The target is fibrillarin from Euryarchaeota, a methyltransferase that modifies the 2'-hydroxyl groups of ribosomal RNA.

Target sequence: MLERLELLNPKYSKFIAFLHKKKISLDKNAKILYLGAAAGTTVSLFSKIVPNGVIYAVEFSWKPMRKLISLSEDLDNIIPLFFDANKPDEYKQYVELVDLIYEDISQKNQIEIANKNAELFLKDEGLLLTMLKTKSIDSTRNPREVASEEVQRLDTKFNILDIIILNPFYKDHTAIMARYNHKKE

The site covers a helix, the strands beside it and the loops that join them. The binder is a helical minibinder of 90 residues.

Starting sequence: MSEERVLKLIEKKKKQMKKHNKEALERIKKELGRELTEEEYEDLLYFALQNIAVIVKKEGIDIKEVFEKLYKKYPRLKRYKRKLEKIIKR

Predicted starting complex, target first:
């Protein structure tokens, strides 16, 4: 499935643009926490990648959430969660330990959100893939420099696997891929 | 777990959900600039059922009868039946 998605137009989603530059491996039974699900365009791709798994799709805005609910009626492995990703304790009871956290939230505290959710939900050796929008953090600085500084805000339990600039299709977006190790101090 | 204990647990969770729902409703009204439609209120009810399904799973309750009563009272909730059953089975 993932290899077939690499053939899609990278403008379709940030995840497709990422797949044009970096390979990722997910079991068909993988469990995913998706932060910033919006109306579910990319969530629907993950639903097909992990047909025996589950996607916990967190979205705070009502209009996109209604579209996500409708999508989930046809795609049984999508579980919409109408919560603020800043407050993961509020949805702790709904989410099991996951193999991947996918984050696409354009907030200045994006890395803090990733850290909070990883501490509660990310399995040992689990992956974080966060789509950092550097202009939302500092629009006056070099995007690579902003991304490098933001990467330093990740919990020390993360080992950085790659930092990938999503230009030209997603200007000023950088994908950060990291692996989580609960034992690391 | 007796049916009486299940009903008390549901009632306690209904009170907690009432506060959460009130806050969510105010946020939605502010975002929309209008009242919710009946269909929008029904979509919010899905999240209440989702919460009940999680409680049922954690407590190991046989909830078939409870959900069948809910589907009779609110027939349109049947569209969520498969989703709720998958939540329970996980």
């Amino acid at each position: 499935m993932l290899e077939r998605l690499e053939l899609l137009n990278p403008k379709y989603s940030k995840f497709i643009a990422f797949l044009h530059k970096k390979k990722i491996s997910l079991d068909k039974n993988a469990k995913i926490l998706y932060l910033g699900a919006a109306a579910g365009t990319t969530v629907s791709l993950f639903s097909k990648i992990v047909p025996n798994g589950v996607i916990y799709a967190v979205e705070f805005s009502w209009k996109p959430m209604r579209k996500l609910i409708s999508l989930s009626e046809d795609l049984d492995n999508i579980i919409p969660l109408f919560f603020d990703a800043n407050k993961p304790d509020e949805y702790k009871q709904y989410v099991e330990l996951v193999d991947l956290i996918y984050e696409d939230i354009s907030q200045k505290n994006q890395i803090e959100i990733a850290n909070k959710n990883a501490e509660l939900f990310l399995k040992d050796e689990g992956l974080l893939l966060t789509m950092l929008k550097t202009k939302s953090i500092d629009s006056t600085r070099n995007p690579r420099e902003v991304a490098s500084e933001e990467v330093q805000r990740l919990d020390t339990k993360f080992n950085i696997l790659d930092i990938i600039i999503l230009n030209p299709f997603y200007k000023d977006h950088t994908a950060i891929m990291a692996r989580y190790n609960h034992k690391k101090e | 777990m007796s049916e009486e204990r299940v009903l008390k647990l549901i009632e306690k969770k209904k009170k907690q959900m009432k506060k959460h729902n009130k806050e969510a409703l105010e946020r939605i009204k502010k975002e929309l600039g209008r009242e919710l439609t009946e269909e929008e209120y029904e979509d919010l009810l899905y999240f209440a059922l989702q919460n009940i399904a999680v409680i049922v799973k954690k407590e190991g309750i046989d909830i078939k009868e409870v959900f069948e009563k809910l589907y009779k009272k609110y027939p349109r909730l049947k569209r969520y039946k498969r989703k709720l059953e998958k939540i329970i089975k996980r």

All structures and outcomes described here come from computation, and none has been checked in the laboratory.

At the start, the binder's second helix lies against target Phe60, Trp62 and Phe82. Its third helix runs from target Trp62 and Arg66 across Pro80 to Tyr94, and its fifth follows the target from Ser72 to Ile78. Each trial edits the working design, meaning the best design so far, and is judged against it.

Trial 1 changes binder Ile28 to Leu. The isoleucine sits in the second helix and rests against target Trp62 and Phe82. Predicted affinity falls, and the edit is dropped. The variant cannot be placed reliably on the target, so its contacts are unknown. Because the two side chains are equal in size and both nonpolar, the fit against these rings probably depends on where the side chain branches.

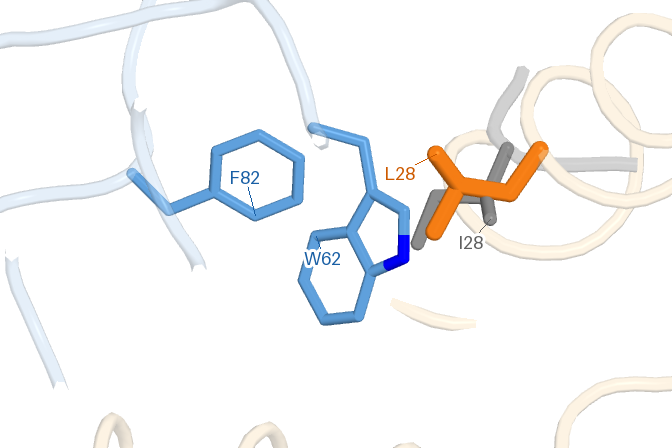
Binder Ile28 to Leu beside target Trp62 and Phe82, with the old side chain in gray, the new one in orange and target residues in blue. Dashes in these pictures mark polar contacts in a single prediction; some don't hold up in repeat predictions, and the text doesn't count them.

Trial 2 makes two edits to the binder, Glu40 to Gln and Arg90 to Trp. Glu40, in the third helix, lies against target Trp62 and forms a salt bridge with Arg66, while the C-terminal Arg90 touches target Val54 and Ile79. The pair is predicted to destabilize the complex severely, and neither edit is kept. No dependable arrangement of the chains emerges. Losing the charge that pairs with Arg66 could be responsible, as could the bulky new ring at the terminus.

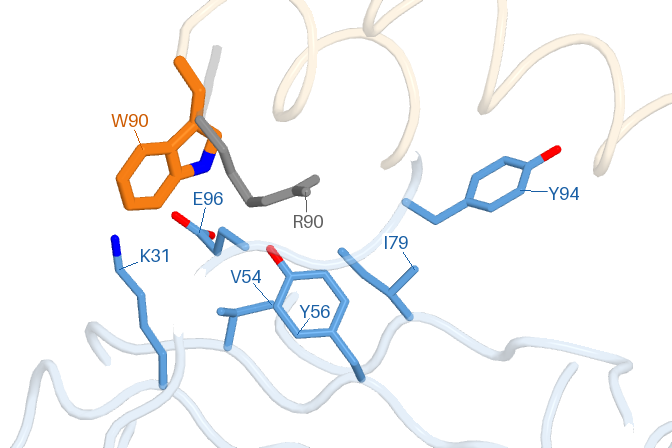
Binder Arg90 to Trp, with the variant overlaid on the earlier pose, near target Lys31, Val54, Tyr56, Ile79, Tyr94 and Glu96.

Trial 3 changes Arg27 to Tyr in the binder's second helix. The arginine hydrogen bonds to the backbone of target Phe60 and leans on both Phe60 and Phe82. The modelled interaction gets much weaker, so Arg27 stays. Where this variant would sit is uncertain, but a rigid ring may be unable to reach the backbone as the long, flexible arginine does.

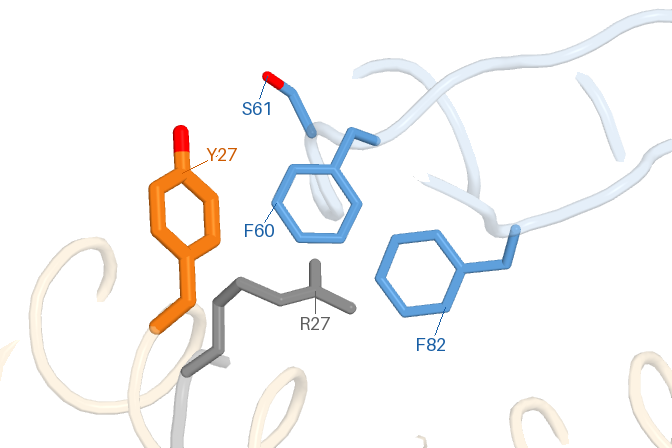
Binder Arg27 to Tyr with target Phe60, Ser61 and Phe82.

Trial 4 combines binder Val54 to Ile with Lys83 to Leu. The valine, in the third helix, touches target Tyr94. The lysine, in the fifth, lies against target Ser72 and hydrogen bonds to the backbone of Ser72, Leu75, Asp76 and Ile78. Predicted affinity is about the same, and the working design is unchanged. Ile54 now reaches target Gln93 as well as Tyr94, while Leu83 keeps only the contact with Ser72. Elsewhere, binder Ile87 meets target Ile79, and binder Arg27 and Leu44 leave target Phe82. The new packing may offset the lost hydrogen bonds, or those bonds may be worth less than they appear.

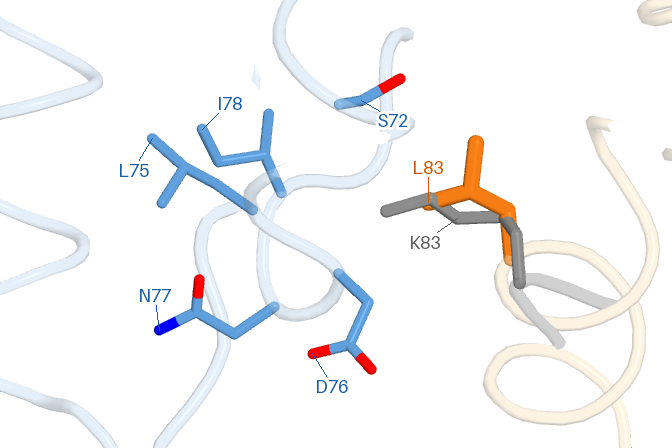
Binder Lys83 to Leu with target Ser72, Leu75, Asp76, Asn77 and Ile78.

Trial 5 pairs binder Ile28 to Leu with Leu44 to Ile. Both original residues touch target Trp62 and Phe82, from the second and third helices respectively. The variant is expected to be a far weaker binder and is discarded. Its placement is too uncertain to give contacts. The loss exceeds that from Ile28 to Leu alone, which suggests that side-chain shape matters at position 44 too, at least in this combination.

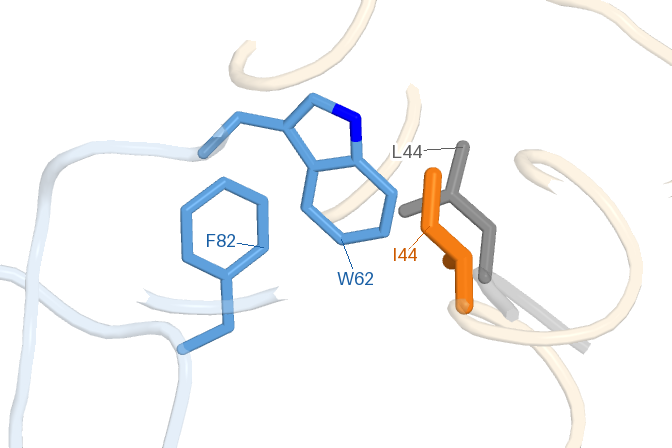
Binder Leu44 to Ile with target Trp62 and Phe82.

Trial 6 changes Glu31 to Ala in the binder's second helix. The glutamate sits against target Ser61 and Trp62 and hydrogen bonds to the backbone of Trp62 and Lys63. Predicted affinity falls steeply, and Glu31 is retained. There is no trustworthy model of the new interface. Backbone NH groups at the start of a helix lack partners within it, so the carboxylate probably caps the target helix, which alanine cannot do.

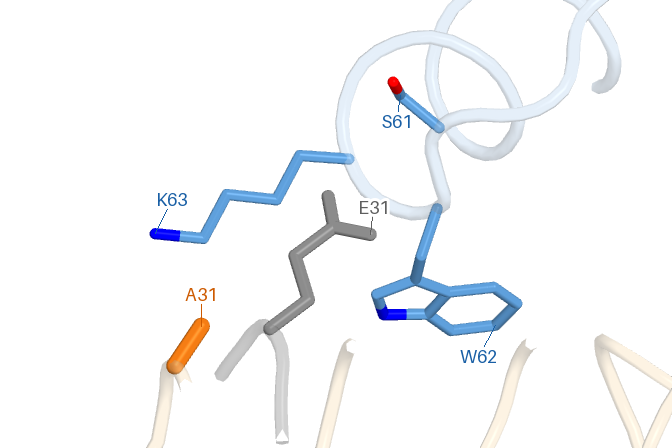
Binder Glu31 to Ala with target Ser61, Trp62 and Lys63.

Trial 7 changes binder Arg90 to Lys, at the terminus that touches target Val54 and Ile79. The modelled interaction holds steady, and the edit is not adopted. The lysine only grazes target Tyr56, Tyr94 and Glu96. Binder Ile87 picks up target Ile79, while binder Arg27 loses target Phe82 and binder Glu31 loses target Ser61. The arginine's particular packing seems dispensable, at least when the positive charge remains.

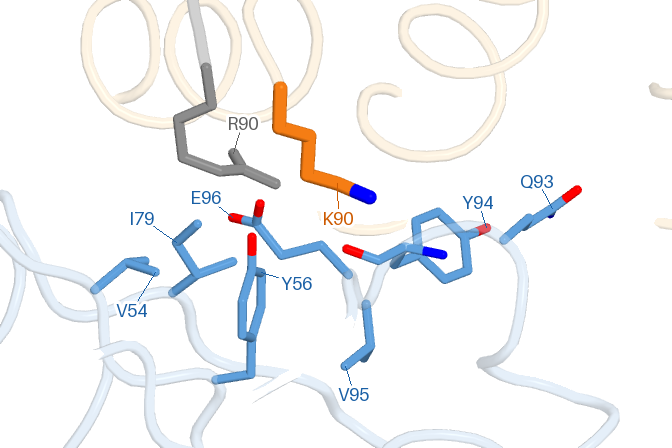
Binder Arg90 to Lys with target residues including Val54, Tyr56, Ile79, Tyr94 and Glu96.

Trial 8 changes Arg82 to Met in the binder's fifth helix, where the arginine forms a salt bridge with target Asp76. Predicted affinity hardly moves, so Arg82 remains. Methionine makes only glancing contact with Asp76, but binder Lys86 now forms a salt bridge with it. This neighbor may compensate for the missing charge.

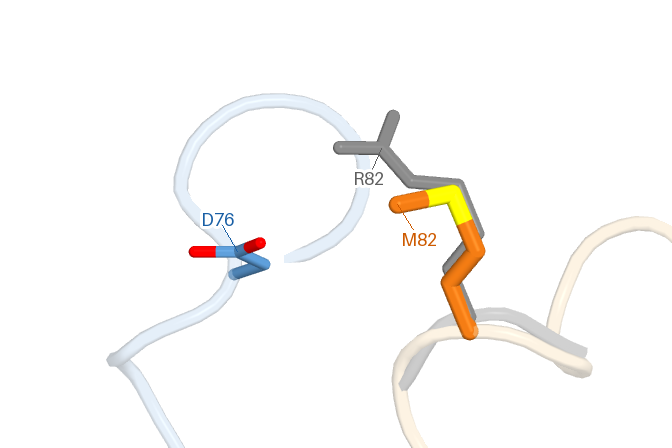
Binder Arg82 to Met with target Asp76.

Trial 9 changes Lys86 to Phe, also in the binder's fifth helix. In the working design the lysine rests against target Asp76. The edit is predicted to stabilize the complex greatly, and it enters the working design. The ring lies on target Val54, Asn77 and Ile79. Binder Lys83 also gains packing with target Asp76 and Ile78, and binder Ile87 with target Ile79. The likely benefit is that a broad ring shields nonpolar side chains on the target's strands from water.

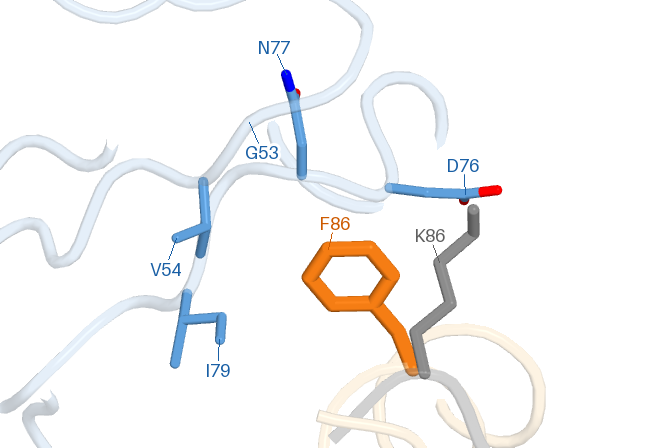
Binder Lys86 to Phe with target Gly53, Val54, Asp76, Asn77 and Ile79.

Trial 10 changes Ile10 to Phe in the binder's first helix, where the isoleucine has no lasting contact with the target. The variant is expected to bind about as well as the working design, which keeps Ile10. Phenylalanine also stays clear of the target, consistent with the lack of effect.

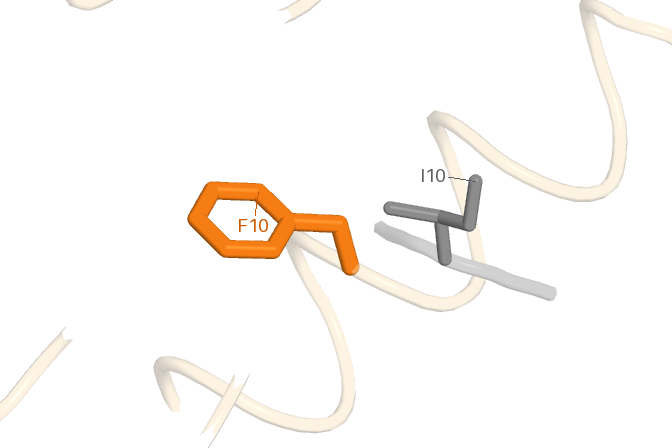
Binder Ile10 to Phe, with no target residue near enough to be drawn.

Trial 11 changes Tyr80 to Phe in the binder's fifth helix. The tyrosine lies against target Ile69. Predicted affinity rises, and Phe80 is carried forward. The new ring only brushes Ile69, while binder Tyr46 gains a contact with target Pro80. Removing the hydroxyl may let nearby side chains settle more comfortably, though the contacts at position 80 do not themselves explain the gain.

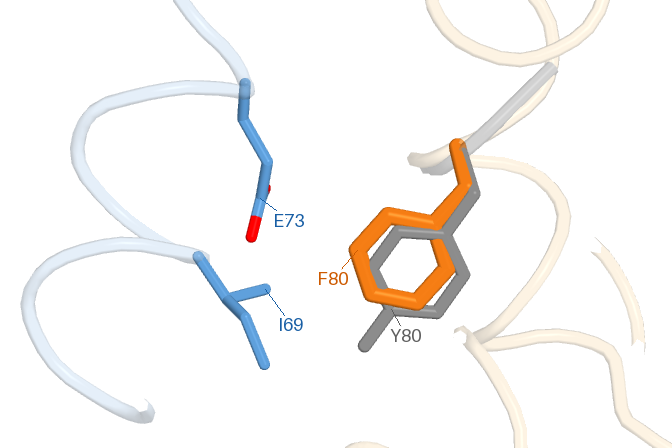
Binder Tyr80 to Phe with target Ile69 and Glu73.

Trial 12 changes binder Lys83 to Arg. The lysine still touches target Ser72 and donates hydrogen bonds to the backbone of Ser72, Leu75, Asp76 and Ile78. The modelled interaction gets weaker, and the edit is set aside. Arginine hydrogen bonds to Ser72 and contacts Ser72 and Asp76, but the backbone bonds are gone. Since leucine lost them without a net penalty in trial 4, albeit alongside another edit, the cost here may come from fitting a larger charged group into a space suited to lysine.

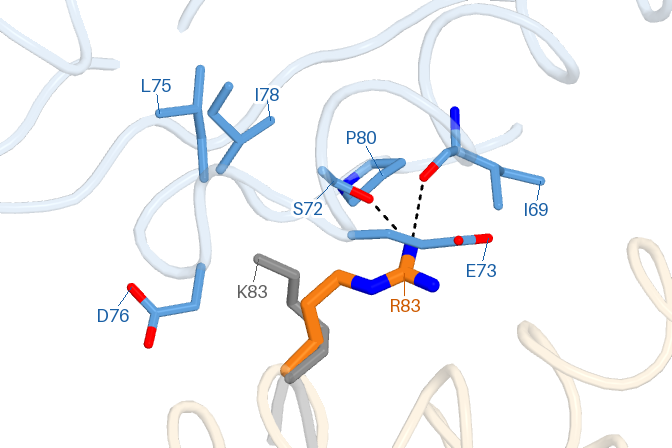
Binder Lys83 to Arg with target residues including Ser72, Leu75, Asp76 and Ile78.

Trial 13 changes binder Phe86 to Arg. At this stage the ring contacts target Val54, Asp76, Asn77 and Ile79. A weaker binder is expected, so Phe86 stays. Arginine touches Asn77 and hydrogen bonds to the backbone of target Gly53. Binder Lys83 trades its backbone bonds to target Leu75, Asp76 and Ile78 for a bond to Ser72 and contact with Pro80, and binder Arg90 bonds to target Tyr56. The new polar contacts apparently cannot make up for uncovering target Val54 and Ile79 and disturbing the lysine.

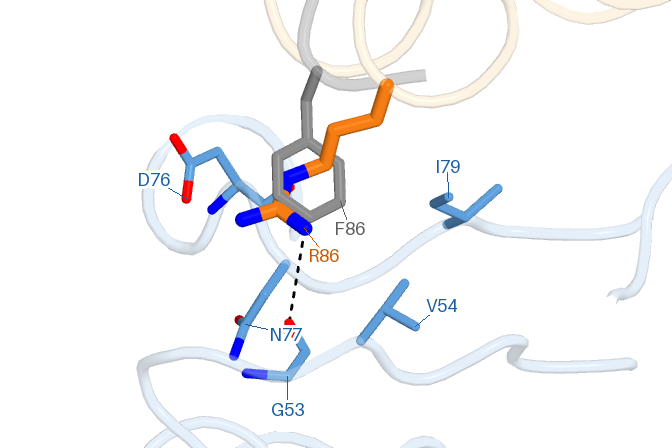
Binder Phe86 to Arg with target Gly53, Val54, Asp76, Asn77 and Ile79.

Trial 14 combines Ile10 to Phe in the binder's first helix with Leu25 to Val in its second. Neither original residue contacts the target consistently. The modelled interaction gets stronger, and both edits join the working design. The new residues make no regular target contact either, and binder Asn51 loses its packing against target Tyr94, so the contacts do not explain the result. Ile10 to Phe alone made no clear difference in an earlier background, which leaves open whether Val25 or the combination is responsible.

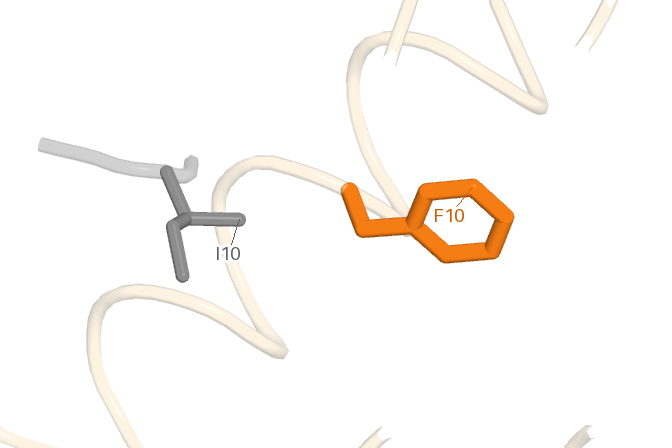
Binder Ile10 to Phe, with the old binder overlaid on the new pose and no target residue near enough to be drawn.

Trial 15 changes binder Arg90 to Pro. The arginine now touches target Val54 and forms a salt bridge with Glu96, while lying near the positive charge of target Lys31. Predicted affinity falls sharply, and the edit is rejected. Proline has no persistent contact with the target, and the binder shifts position. Lysine was tolerated here earlier, so the cause may be the loss of a long, positive side chain or proline's constraint on the backbone.

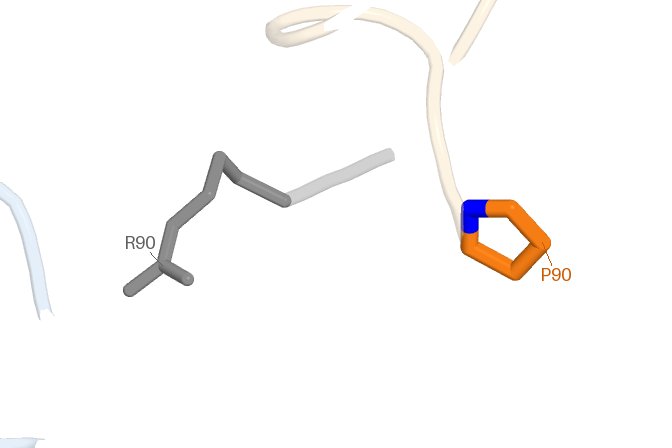
Binder Arg90 to Pro, with the old binder overlaid on the new pose and no target residue within drawing range.

Trial 16 makes the edits Gln16 to Asp in the binder's first helix and Ala24 to Leu in its second. In the working design, neither residue keeps up a contact with the target. The predicted stability of the complex is essentially unchanged, and neither edit is taken up. Leu24 reaches target Phe82, while Asp16 remains off the interface. The added contact may be worth little, or the two edits may cancel.

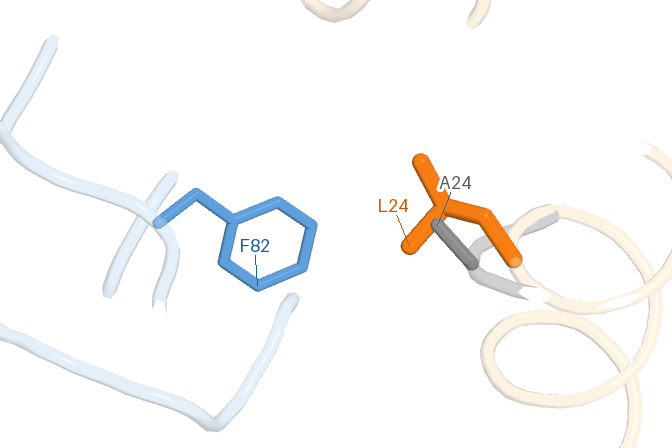
Binder Ala24 to Leu with target Phe82.

Trial 17 changes binder Phe86 to Leu, replacing the ring that lies across target Val54, Asp76, Asn77 and Ile79. This is predicted to destabilize the complex, and phenylalanine is kept. Leucine touches only Asp76, against which binder Arg82 now packs as well. Being nonpolar seems insufficient here, probably because the side chain also needs the reach to cover the strands.

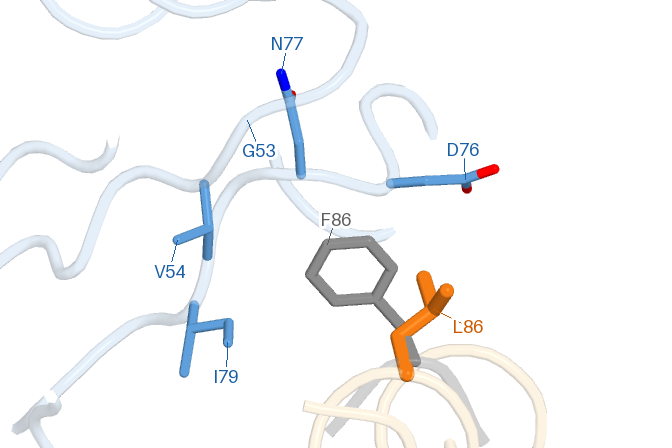
Binder Phe86 to Leu with target Gly53, Val54, Asp76, Asn77 and Ile79.

Trial 18 combines binder Glu31 to Asp with Phe80 to Asp. Glu31 touches target Ser61 and Trp62 and bonds to the backbone of Trp62 and Lys63, while Phe80 lightly contacts target Ile69 and Glu73. The modelled interaction gets far weaker, and both edits are dropped. Neither aspartate holds a target contact. Binder His20 gains target Phe83, and binder Ala24 and Arg27 gain target Phe82, but binder Asp43 and Gln50 lose their packing with target Trp62 and Tyr94 respectively. Asp31 may be too short to cap the helix, and a charge at position 80 may disrupt nonpolar packing, but these effects cannot be separated.

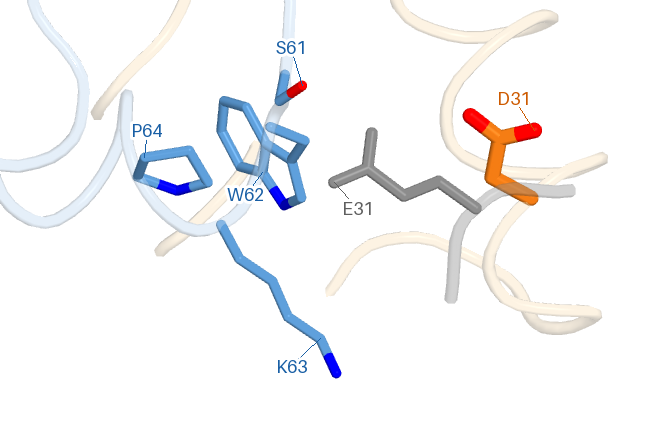
Binder Glu31 to Asp with target Ser61, Trp62, Lys63 and Pro64.

The best design overall comes from trial 14 and carries Ile10 to Phe, Leu25 to Val, Tyr80 to Phe and Lys86 to Phe. It is expected to be a much stronger binder than the starting design, and its interface is modelled with confidence.

Final sequence: MSEERVLKLFEKKKKQMKKHNKEAVERIKKELGRELTEEEYEDLLYFALQNIAVIVKKEGIDIKEVFEKLYKKYPRLKRFKRKLEFIIKR

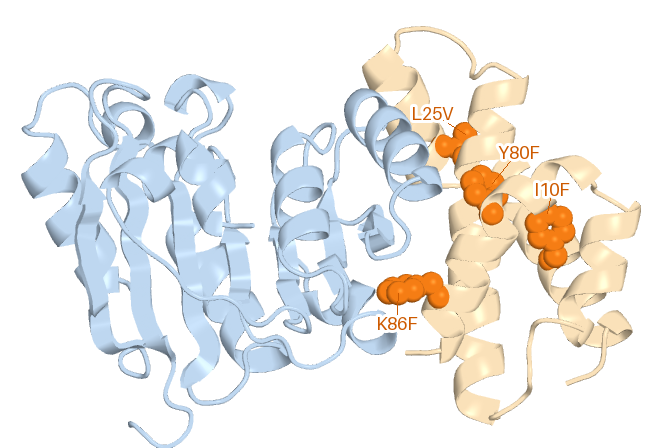
The whole final complex, with the target in pale blue, the binder in pale orange and side chains that differ from the start as orange spheres.

Against this target, the predictions favor an aromatic ring at binder position 86 to cover target Val54 and Ile79, with phenylalanine preferred to lysine, arginine or leucine. Across the site, they favor binder Glu31 and Arg27 to hydrogen bond to the target backbone, and binder Ile28, probably with Leu44, to fit target Trp62 and Phe82. Phenylalanine is preferred to tyrosine at binder position 80, and Phe10 with Val25 helps for reasons that are unclear. The modelled interface also includes binder Glu40 and Asp43 paired with target Arg66, and binder Phe47 on target Met65, Ile69, Pro80 and Phe82, though no trial isolates these positions.

The predictions accept either arginine or lysine at binder position 90, and methionine at 82 when Lys86 is there to pair with target Asp76. They argue against proline at 90, arginine in place of Lys83, tyrosine at 27, shortening Glu31, and treating leucine and isoleucine as interchangeable beside the target's aromatic rings.